The target was the single-stranded DNA-binding protein from Motilimonas, possibly one domain of it, and the binder was a nanobody, with residues numbered sequentially along each chain.

Target sequence: MNNQVLGCQVNLLGNVVSKQNTVRYFADGKAVLMLDLVVKKSWKTAQGEFKTHDTFVTVRVLDTLAEQLAKRVQAGDALFVQGRLGKYIEAVQCQWADKNKLFWNQVYCSGVVSQIERLKSVSDADYIKLLLQVEQLSLEVNLRGKTAELMLDKLTEQQSLLVEGALGSKSVKTPQGYERQYWIDGHTCVNFDNS

Starting nanobody sequence: QVQLQESGGGVVGPGGSLRLACAFSGRTEGIQIEAWFRQTPGEERDFVAAIYRLNGFTSYGDFVEGRFTITRDNAKNTVNLQMNFLKPEDTADYYCAALVLNTALRAKLYWGQGTQVTVSS

All structures and outcomes below were computed; the judgments of binding reflect how good each interface was predicted to be, and no experiment stands behind them.

The first step made one substitution, p.Ile51Gly, in CDR2 of the nanobody. It was computed to be strongly unfavorable compared with the starting design, which was therefore kept. Ile51 had made only a marginal contact with the target's Trp104, and with glycine the model no longer placed this part of the interface with confidence. Glycine has no side chain and is very flexible, so the loss may have come from a less well-held CDR2 loop rather than from the small contact itself.

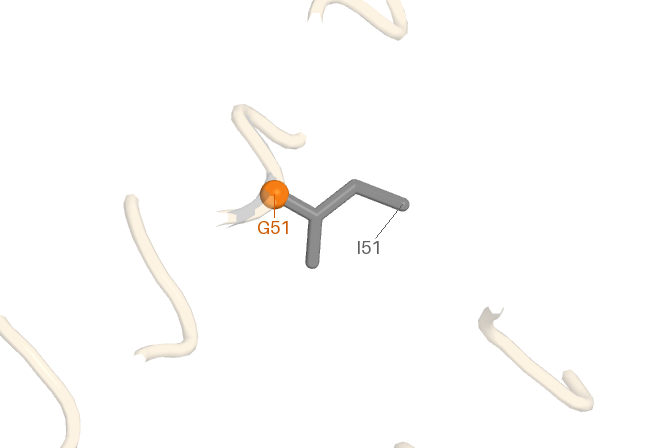
Close-up of p.Ile51Gly laid onto the starting design's pose, with the old side chain in gray and the new one in orange; no target residue is close enough to be drawn in blue. These views use one predicted model apiece and draw its polar contacts as dashes; a bond that most other predictions lack is treated as absent in the text.

The next step combined p.Asn55Thr in CDR2 with p.Arg106Glu in CDR3. Computed binding went up plainly, and the double variant became the current lead. Nanobody residue 55 stayed at the edge of the interface, grazing the target's Gln106 and Tyr108 as asparagine and only Gln106 as threonine. Residue 106 changed partners: Arg106 had formed a salt bridge with the target's Asp98, whereas Glu106 formed one with the target's Arg72. The reversed charge plausibly accounts for the new partner, but the two substitutions came together and the gain cannot be assigned to either.

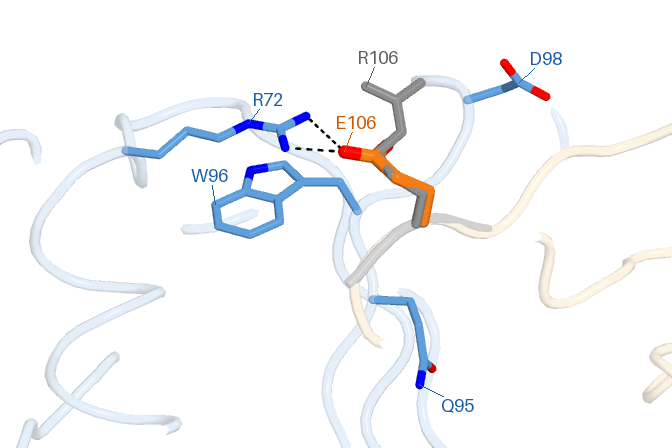
Close-up of p.Arg106Glu with the target's Arg72, Gln95, Trp96 and Asp98.

Two substitutions followed on that lead: p.Phe57Ala in CDR2 and p.Leu109Ile near the end of CDR3. Computed binding was essentially unchanged, and the current lead stayed in place. Phe57 had packed against the target's Tyr108 and Glu164; Ala57 made only light contact with Trp104, Gln106 and Glu164. Ile109 still lay against the target's Leu102, added contact with Asn100, and kept the hydrogen bond from its backbone to Asp98. Nanobody Tyr52 also gained packing on the target's Phe80. The smaller side chain at 57 may have been offset by these gains, though the pair does not show how much each change mattered.

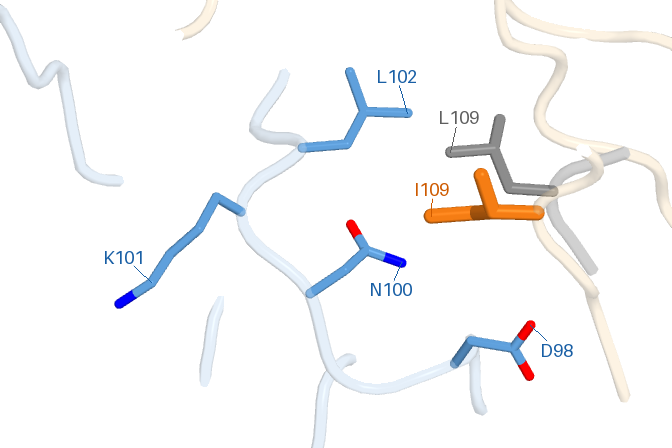
Close-up of p.Leu109Ile with the target's Asp98, Asn100, Lys101 and Leu102.

A single CDR3 substitution, p.Leu101Ile, came next. It was computed to be plainly favorable and was carried forward in the current lead. Leucine and isoleucine both packed against the target's Phe80 and Gln95, so the direct contacts at this position do not explain the gain. Elsewhere, nanobody Thr55 picked up a hydrogen bond to the target's Glu164. The two side chains are equally greasy but differently shaped, and a slightly better fit against Phe80 is a reasonable inference, no more.

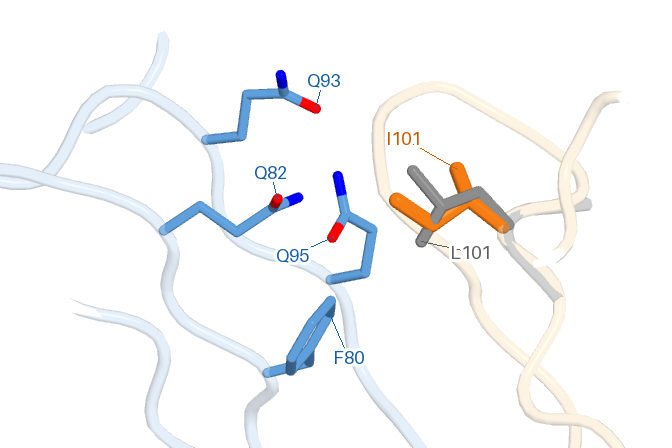
Close-up of p.Leu101Ile with the target's Phe80, Gln82, Gln93 and Gln95.

Then p.Ala107Pro was introduced in CDR3. Computed binding went down sharply, and the current lead was retained. Ala107 had been joined to the target's Trp96 by a hydrogen bond between the two backbones; with proline, no reliable placement was obtained. Proline has a rigid ring and lacks the backbone NH of other residues, so it probably suits a backbone-paired position poorly.

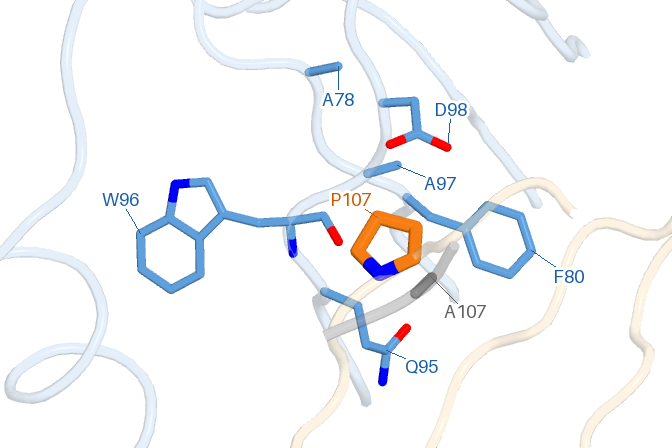
Close-up of p.Ala107Pro laid onto the earlier design's pose, with the target's Ala78, Phe80, Gln95, Trp96, Ala97 and Asp98.

The following step paired p.Leu99Lys with p.Leu109Met, both in CDR3. The pair was computed to be strongly unfavorable, so the current lead did not change. Before the step, Leu99 had packed against the target's Phe80, while Leu109 had packed against Lys101 and Leu102 and hydrogen-bonded to Asp98 through its backbone. Neither new residue was placed confidently. A charged lysine is a poor replacement for a greasy side chain facing an aromatic ring, which may be part of the reason, but the step does not separate it from the methionine.

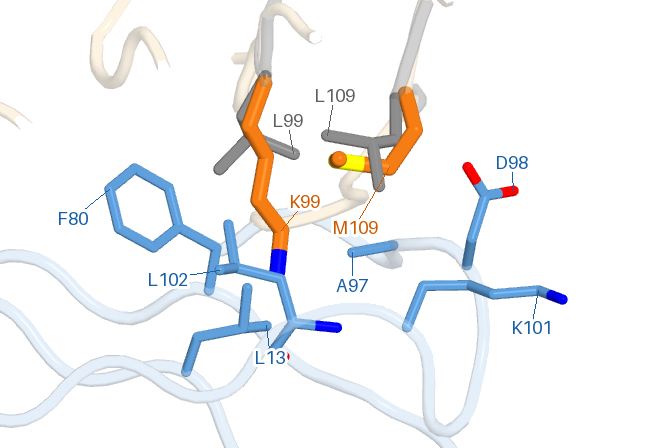
Close-up of p.Leu99Lys and p.Leu109Met laid onto the earlier design's pose, with the target's Leu13, Phe80, Ala97, Asp98, Lys101 and Leu102.

The substitution p.Asn102Val was made in a part of CDR3 that held no steady contact with the target. Computed binding was about level with the current lead, which was kept. Valine found no steady contact either. Around it, nanobody Tyr52 lost its packing on the target's Gln106, Thr55 lost hydrogen bonds to Gln106 and Glu164, and Phe57 gained packing on Tyr108. A side chain that does not touch the target would be expected to matter little, whether polar or greasy.

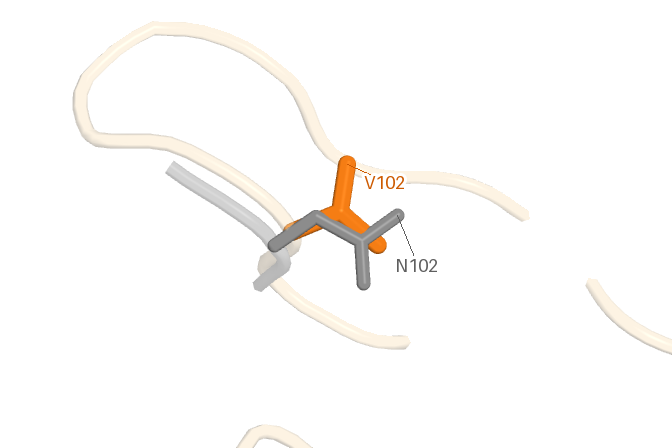
Close-up of p.Asn102Val; no target residue is close enough to be drawn.

Next, p.Leu105Ile replaced one greasy CDR3 residue with another. It was computed to be strongly unfavorable, and the current lead stood. Leu105 had packed on the target's Gln68 and Trp96 while its backbone paired with that of Trp96. Ile105 kept the pairing and the packing on Trp96 but lost Gln68; nearby, nanobody Leu109 exchanged Lys101 for Asn100. The differently branched side chain apparently could not reach Gln68 as leucine had, although that one loss hardly seems enough to explain so large a drop.

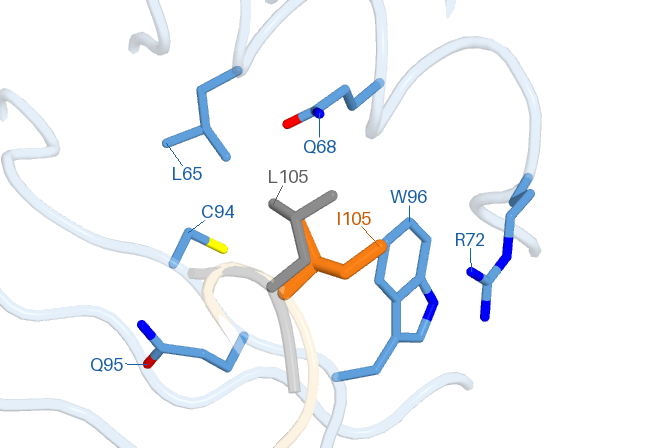
Close-up of p.Leu105Ile with the target's Leu65, Gln68, Arg72, Cys94, Gln95 and Trp96.

Another step joined p.Tyr52Ser in CDR2 to p.Leu109Trp in CDR3. Computed binding went up plainly, and this pair entered the current lead. Tyr52 had hydrogen-bonded to the target's Asn11 and Gln82 and packed on Asn11, Trp104 and Gln106; Ser52 kept only Trp104. At 109, tryptophan preserved the backbone hydrogen bond to Asp98 and packed on Asp98, Asn100 and Leu102. Alongside it, nanobody Phe37 reached Asn100, Phe47 reached Lys101, and Asp46 formed a salt bridge with Lys101. The broad aromatic surface of tryptophan may have outweighed the contacts lost at 52, but the pair was not tested apart.

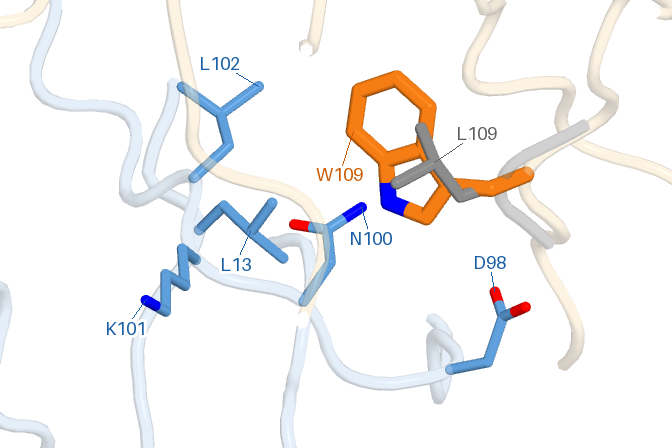
Close-up of p.Leu109Trp with the target's Leu13, Asp98, Asn100, Lys101 and Leu102.

The step after that brought together p.Phe57Ala and p.Leu105Ser. It was computed to be plainly unfavorable, and the current lead was left as it was. In this lead Phe57 packed across the target's Trp104, Gln106, Glu164, Gly165 and His187; Ala57 kept only Gln106. Ser105 retained the backbone pairing and packing with Trp96 but, like isoleucine before it, lost Gln68. Thr55 also gave up its hydrogen bond to Glu164. Both new side chains are smaller, and the lost packing is a likely cause, in shares that cannot be divided.

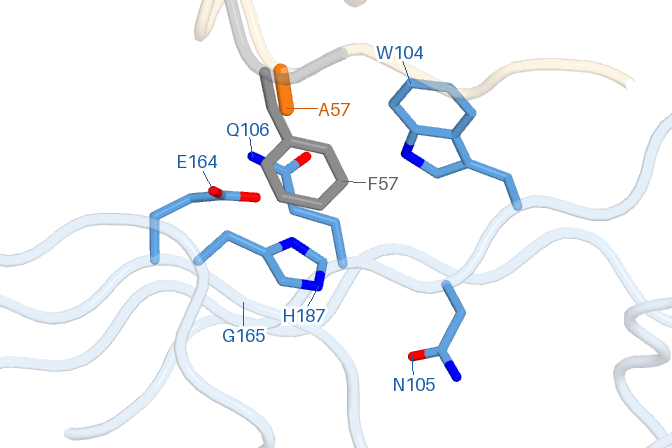
Close-up of p.Phe57Ala with the target's Trp104, Asn105, Gln106, Glu164, Gly165 and His187.

Positions 52 and 101 were then changed together, as p.Ser52Ile and p.Ile101Arg. Computed binding fell steeply, and the current lead remained. Ile52 kept the packing on the target's Trp104 and added Asn11, yet Arg101 lost Phe80 altogether and only grazed Gln95. The contacts of nanobody Phe37, Asp46 and Phe47 with Asn100 and Lys101 also disappeared. Putting a charged side chain where a greasy one had faced Phe80 is the likelier source of trouble, though the pairing leaves this unproven.

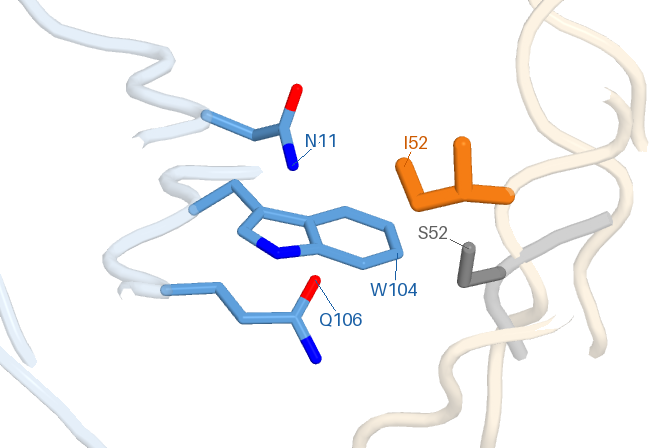
Close-up of p.Ser52Ile with the target's Asn11, Trp104 and Gln106.

Position 105 was altered again, this time alone, as p.Leu105Gly. The change was computed to be strongly unfavorable, so the current lead was unchanged. Gly105 lost both Gln68 and Trp96, including the backbone pairing, and merely brushed the target's Gln95. The whole pose shifted: nanobody Ala107 moved onto Phe80 and Ala97 and paired with the backbone of Asp98 instead. Without a side chain, residue 105 probably could no longer hold CDR3 in its place.

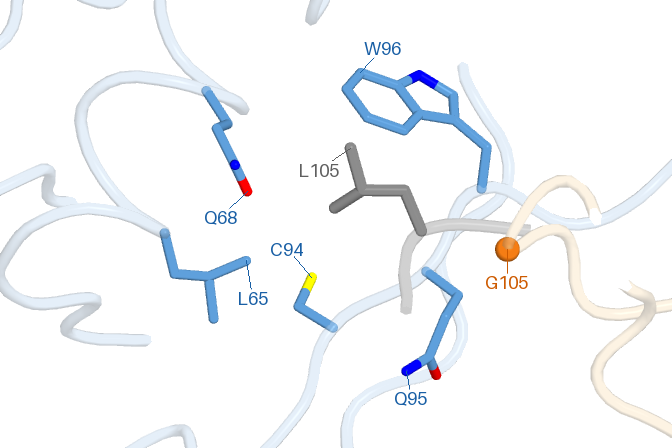
Close-up of p.Leu105Gly with the target's Leu65, Gln68, Cys94, Gln95 and Trp96.

A further step combined p.Ile33Lys in CDR1 with p.Ile101Ser in CDR3. Computed binding went down sharply, and the current lead was kept. Lys33 actually gained contacts, packing on the target's Asn11 and Trp104 and hydrogen-bonding to Gln106, where Ile33 had packed only on Trp104. Ser101 replaced its packing on Phe80 and Gln95 with a hydrogen bond to Gln95. The pose shifted, and nanobody Gln32 lost Phe80. The new polar contacts evidently did not make up for the lost greasy packing in the prediction, but neither substitution can be blamed alone.

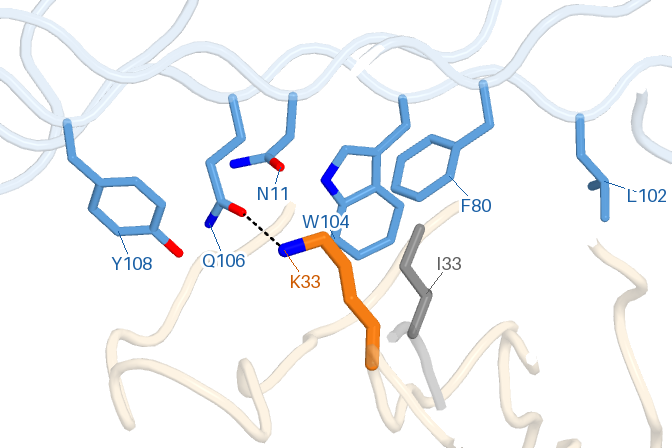
Close-up of p.Ile33Lys with the target's Asn11, Phe80, Leu102, Trp104, Gln106 and Tyr108.

Position 99 was next changed on its own, by p.Leu99Gly. This was computed to be strongly unfavorable, leaving the current lead in place. Leu99 had packed on the target's Phe80, and the glycine variant gave no trustworthy placement. Glycine offers no greasy surface to Phe80, which is the simplest explanation.

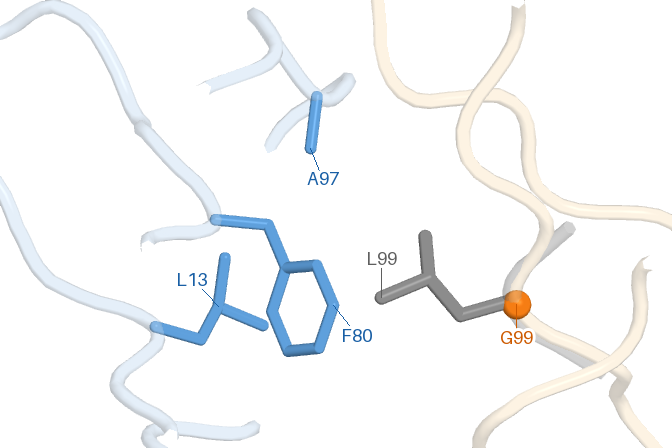
Close-up of p.Leu99Gly laid onto the earlier design's pose, with the target's Leu13, Phe80 and Ala97.

Two substitutions, p.Ile33Ser and p.Phe57Asp, were then made together. Computed binding dropped steeply, and the current lead held. Ile33 had packed on the target's Trp104, and Phe57 on Trp104, Gln106, Glu164, Gly165 and His187; neither replacement was positioned with confidence. An aspartate near the target's Glu164 would place like charges close together, a plausible but unisolated part of the penalty.

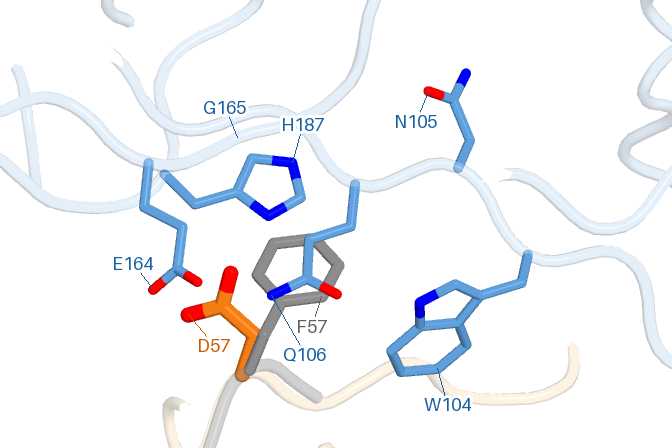
Close-up of p.Phe57Asp laid onto the earlier design's pose, with the target's Trp104, Asn105, Gln106, Glu164, Gly165 and His187.

Position 51 was revisited with p.Ile51Phe. It was computed to be strongly unfavorable, and the current lead was not replaced. Phe51 lost even the marginal contact with the target's Trp104. Nanobody Gln32 gained a hydrogen bond to Gln82, while Thr55 lost its hydrogen bond to Glu164 and Phe57 its packing on Gly165. The bulkier ring may have disturbed the neighboring CDR2 residues.

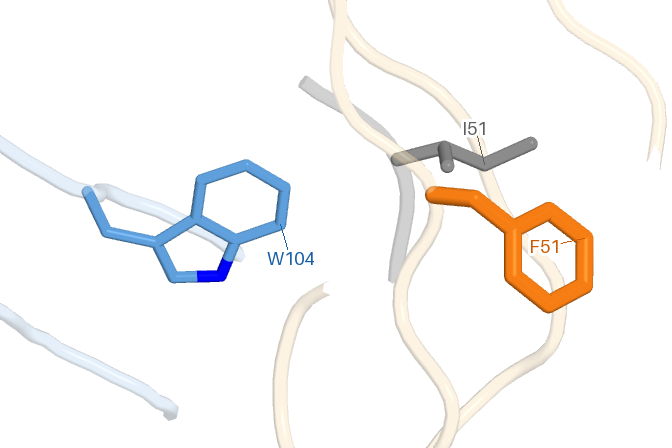
Close-up of p.Ile51Phe with the target's Trp104.

The substitution p.Glu106Tyr returned to CDR3. Computed binding was practically the same, and the current lead was retained. Glu106 had formed a salt bridge with the target's Arg72; Tyr106 made a hydrogen bond to Arg72 and packed on Trp96. An added aromatic contact may have compensated for the lost charge pairing.

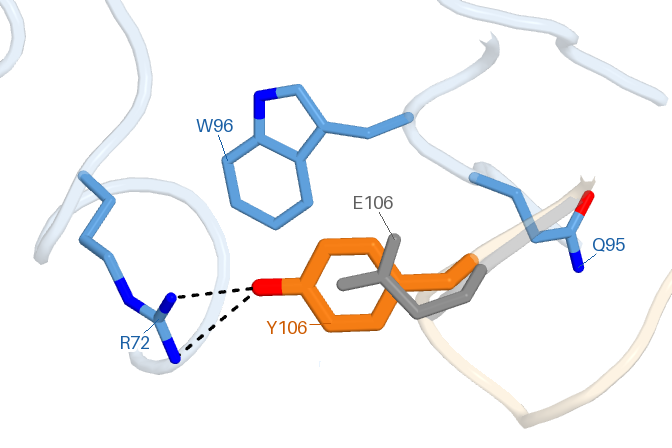
Close-up of p.Glu106Tyr with the target's Arg72, Gln95 and Trp96.

The best design overall was thus the one that entered the lead with p.Tyr52Ser and p.Leu109Trp, on top of p.Asn55Thr, p.Arg106Glu and p.Leu101Ile. It was computed to be far more favorable than the starting design.

Final nanobody sequence: QVQLQESGGGVVGPGGSLRLACAFSGRTEGIQIEAWFRQTPGEERDFVAAISRLTGFTSYGDFVEGRFTITRDNAKNTVNLQMNFLKPEDTADYYCAALVINTALEAKWYWGQGTQVTVSS

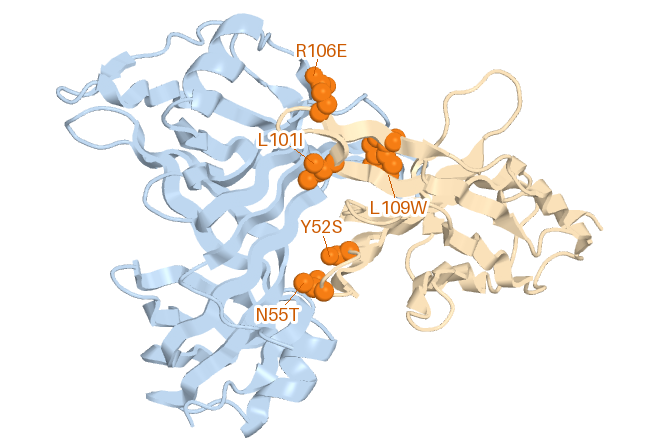
The whole final complex, with the target in pale blue, the nanobody in pale orange and the side chains that differ from the start as orange spheres.

Taken together, the predictions favored a nanobody whose CDR3 lay greasy side chains along the target's Phe80 and Trp96. Position 99 called for leucine, since glycine alone was heavily penalized. Position 101 favored isoleucine over leucine; arginine and serine appeared only in unfavorable pairs. Position 105 needed leucine, the only residue tried there that packed on Gln68, and position 107 needed a residue other than proline. At 109, tryptophan against Asn100 and Leu102 looked promising, but its gain was shared with serine at 52. At 106, glutamate and tyrosine served equally well beside Arg72.

In CDR2, isoleucine at 51 was preferred to both glycine and phenylalanine despite touching little of the target. Phenylalanine at 57 covered a wide patch in the final design, yet alanine had been tolerated there in an earlier lead. Greasy isoleucine at 33 suited Trp104, although its replacements were tested only in pairs. Position 102 appeared free to vary. The predictions advised against charged or very small residues facing Phe80, and against proline where the backbone pairs with Trp96.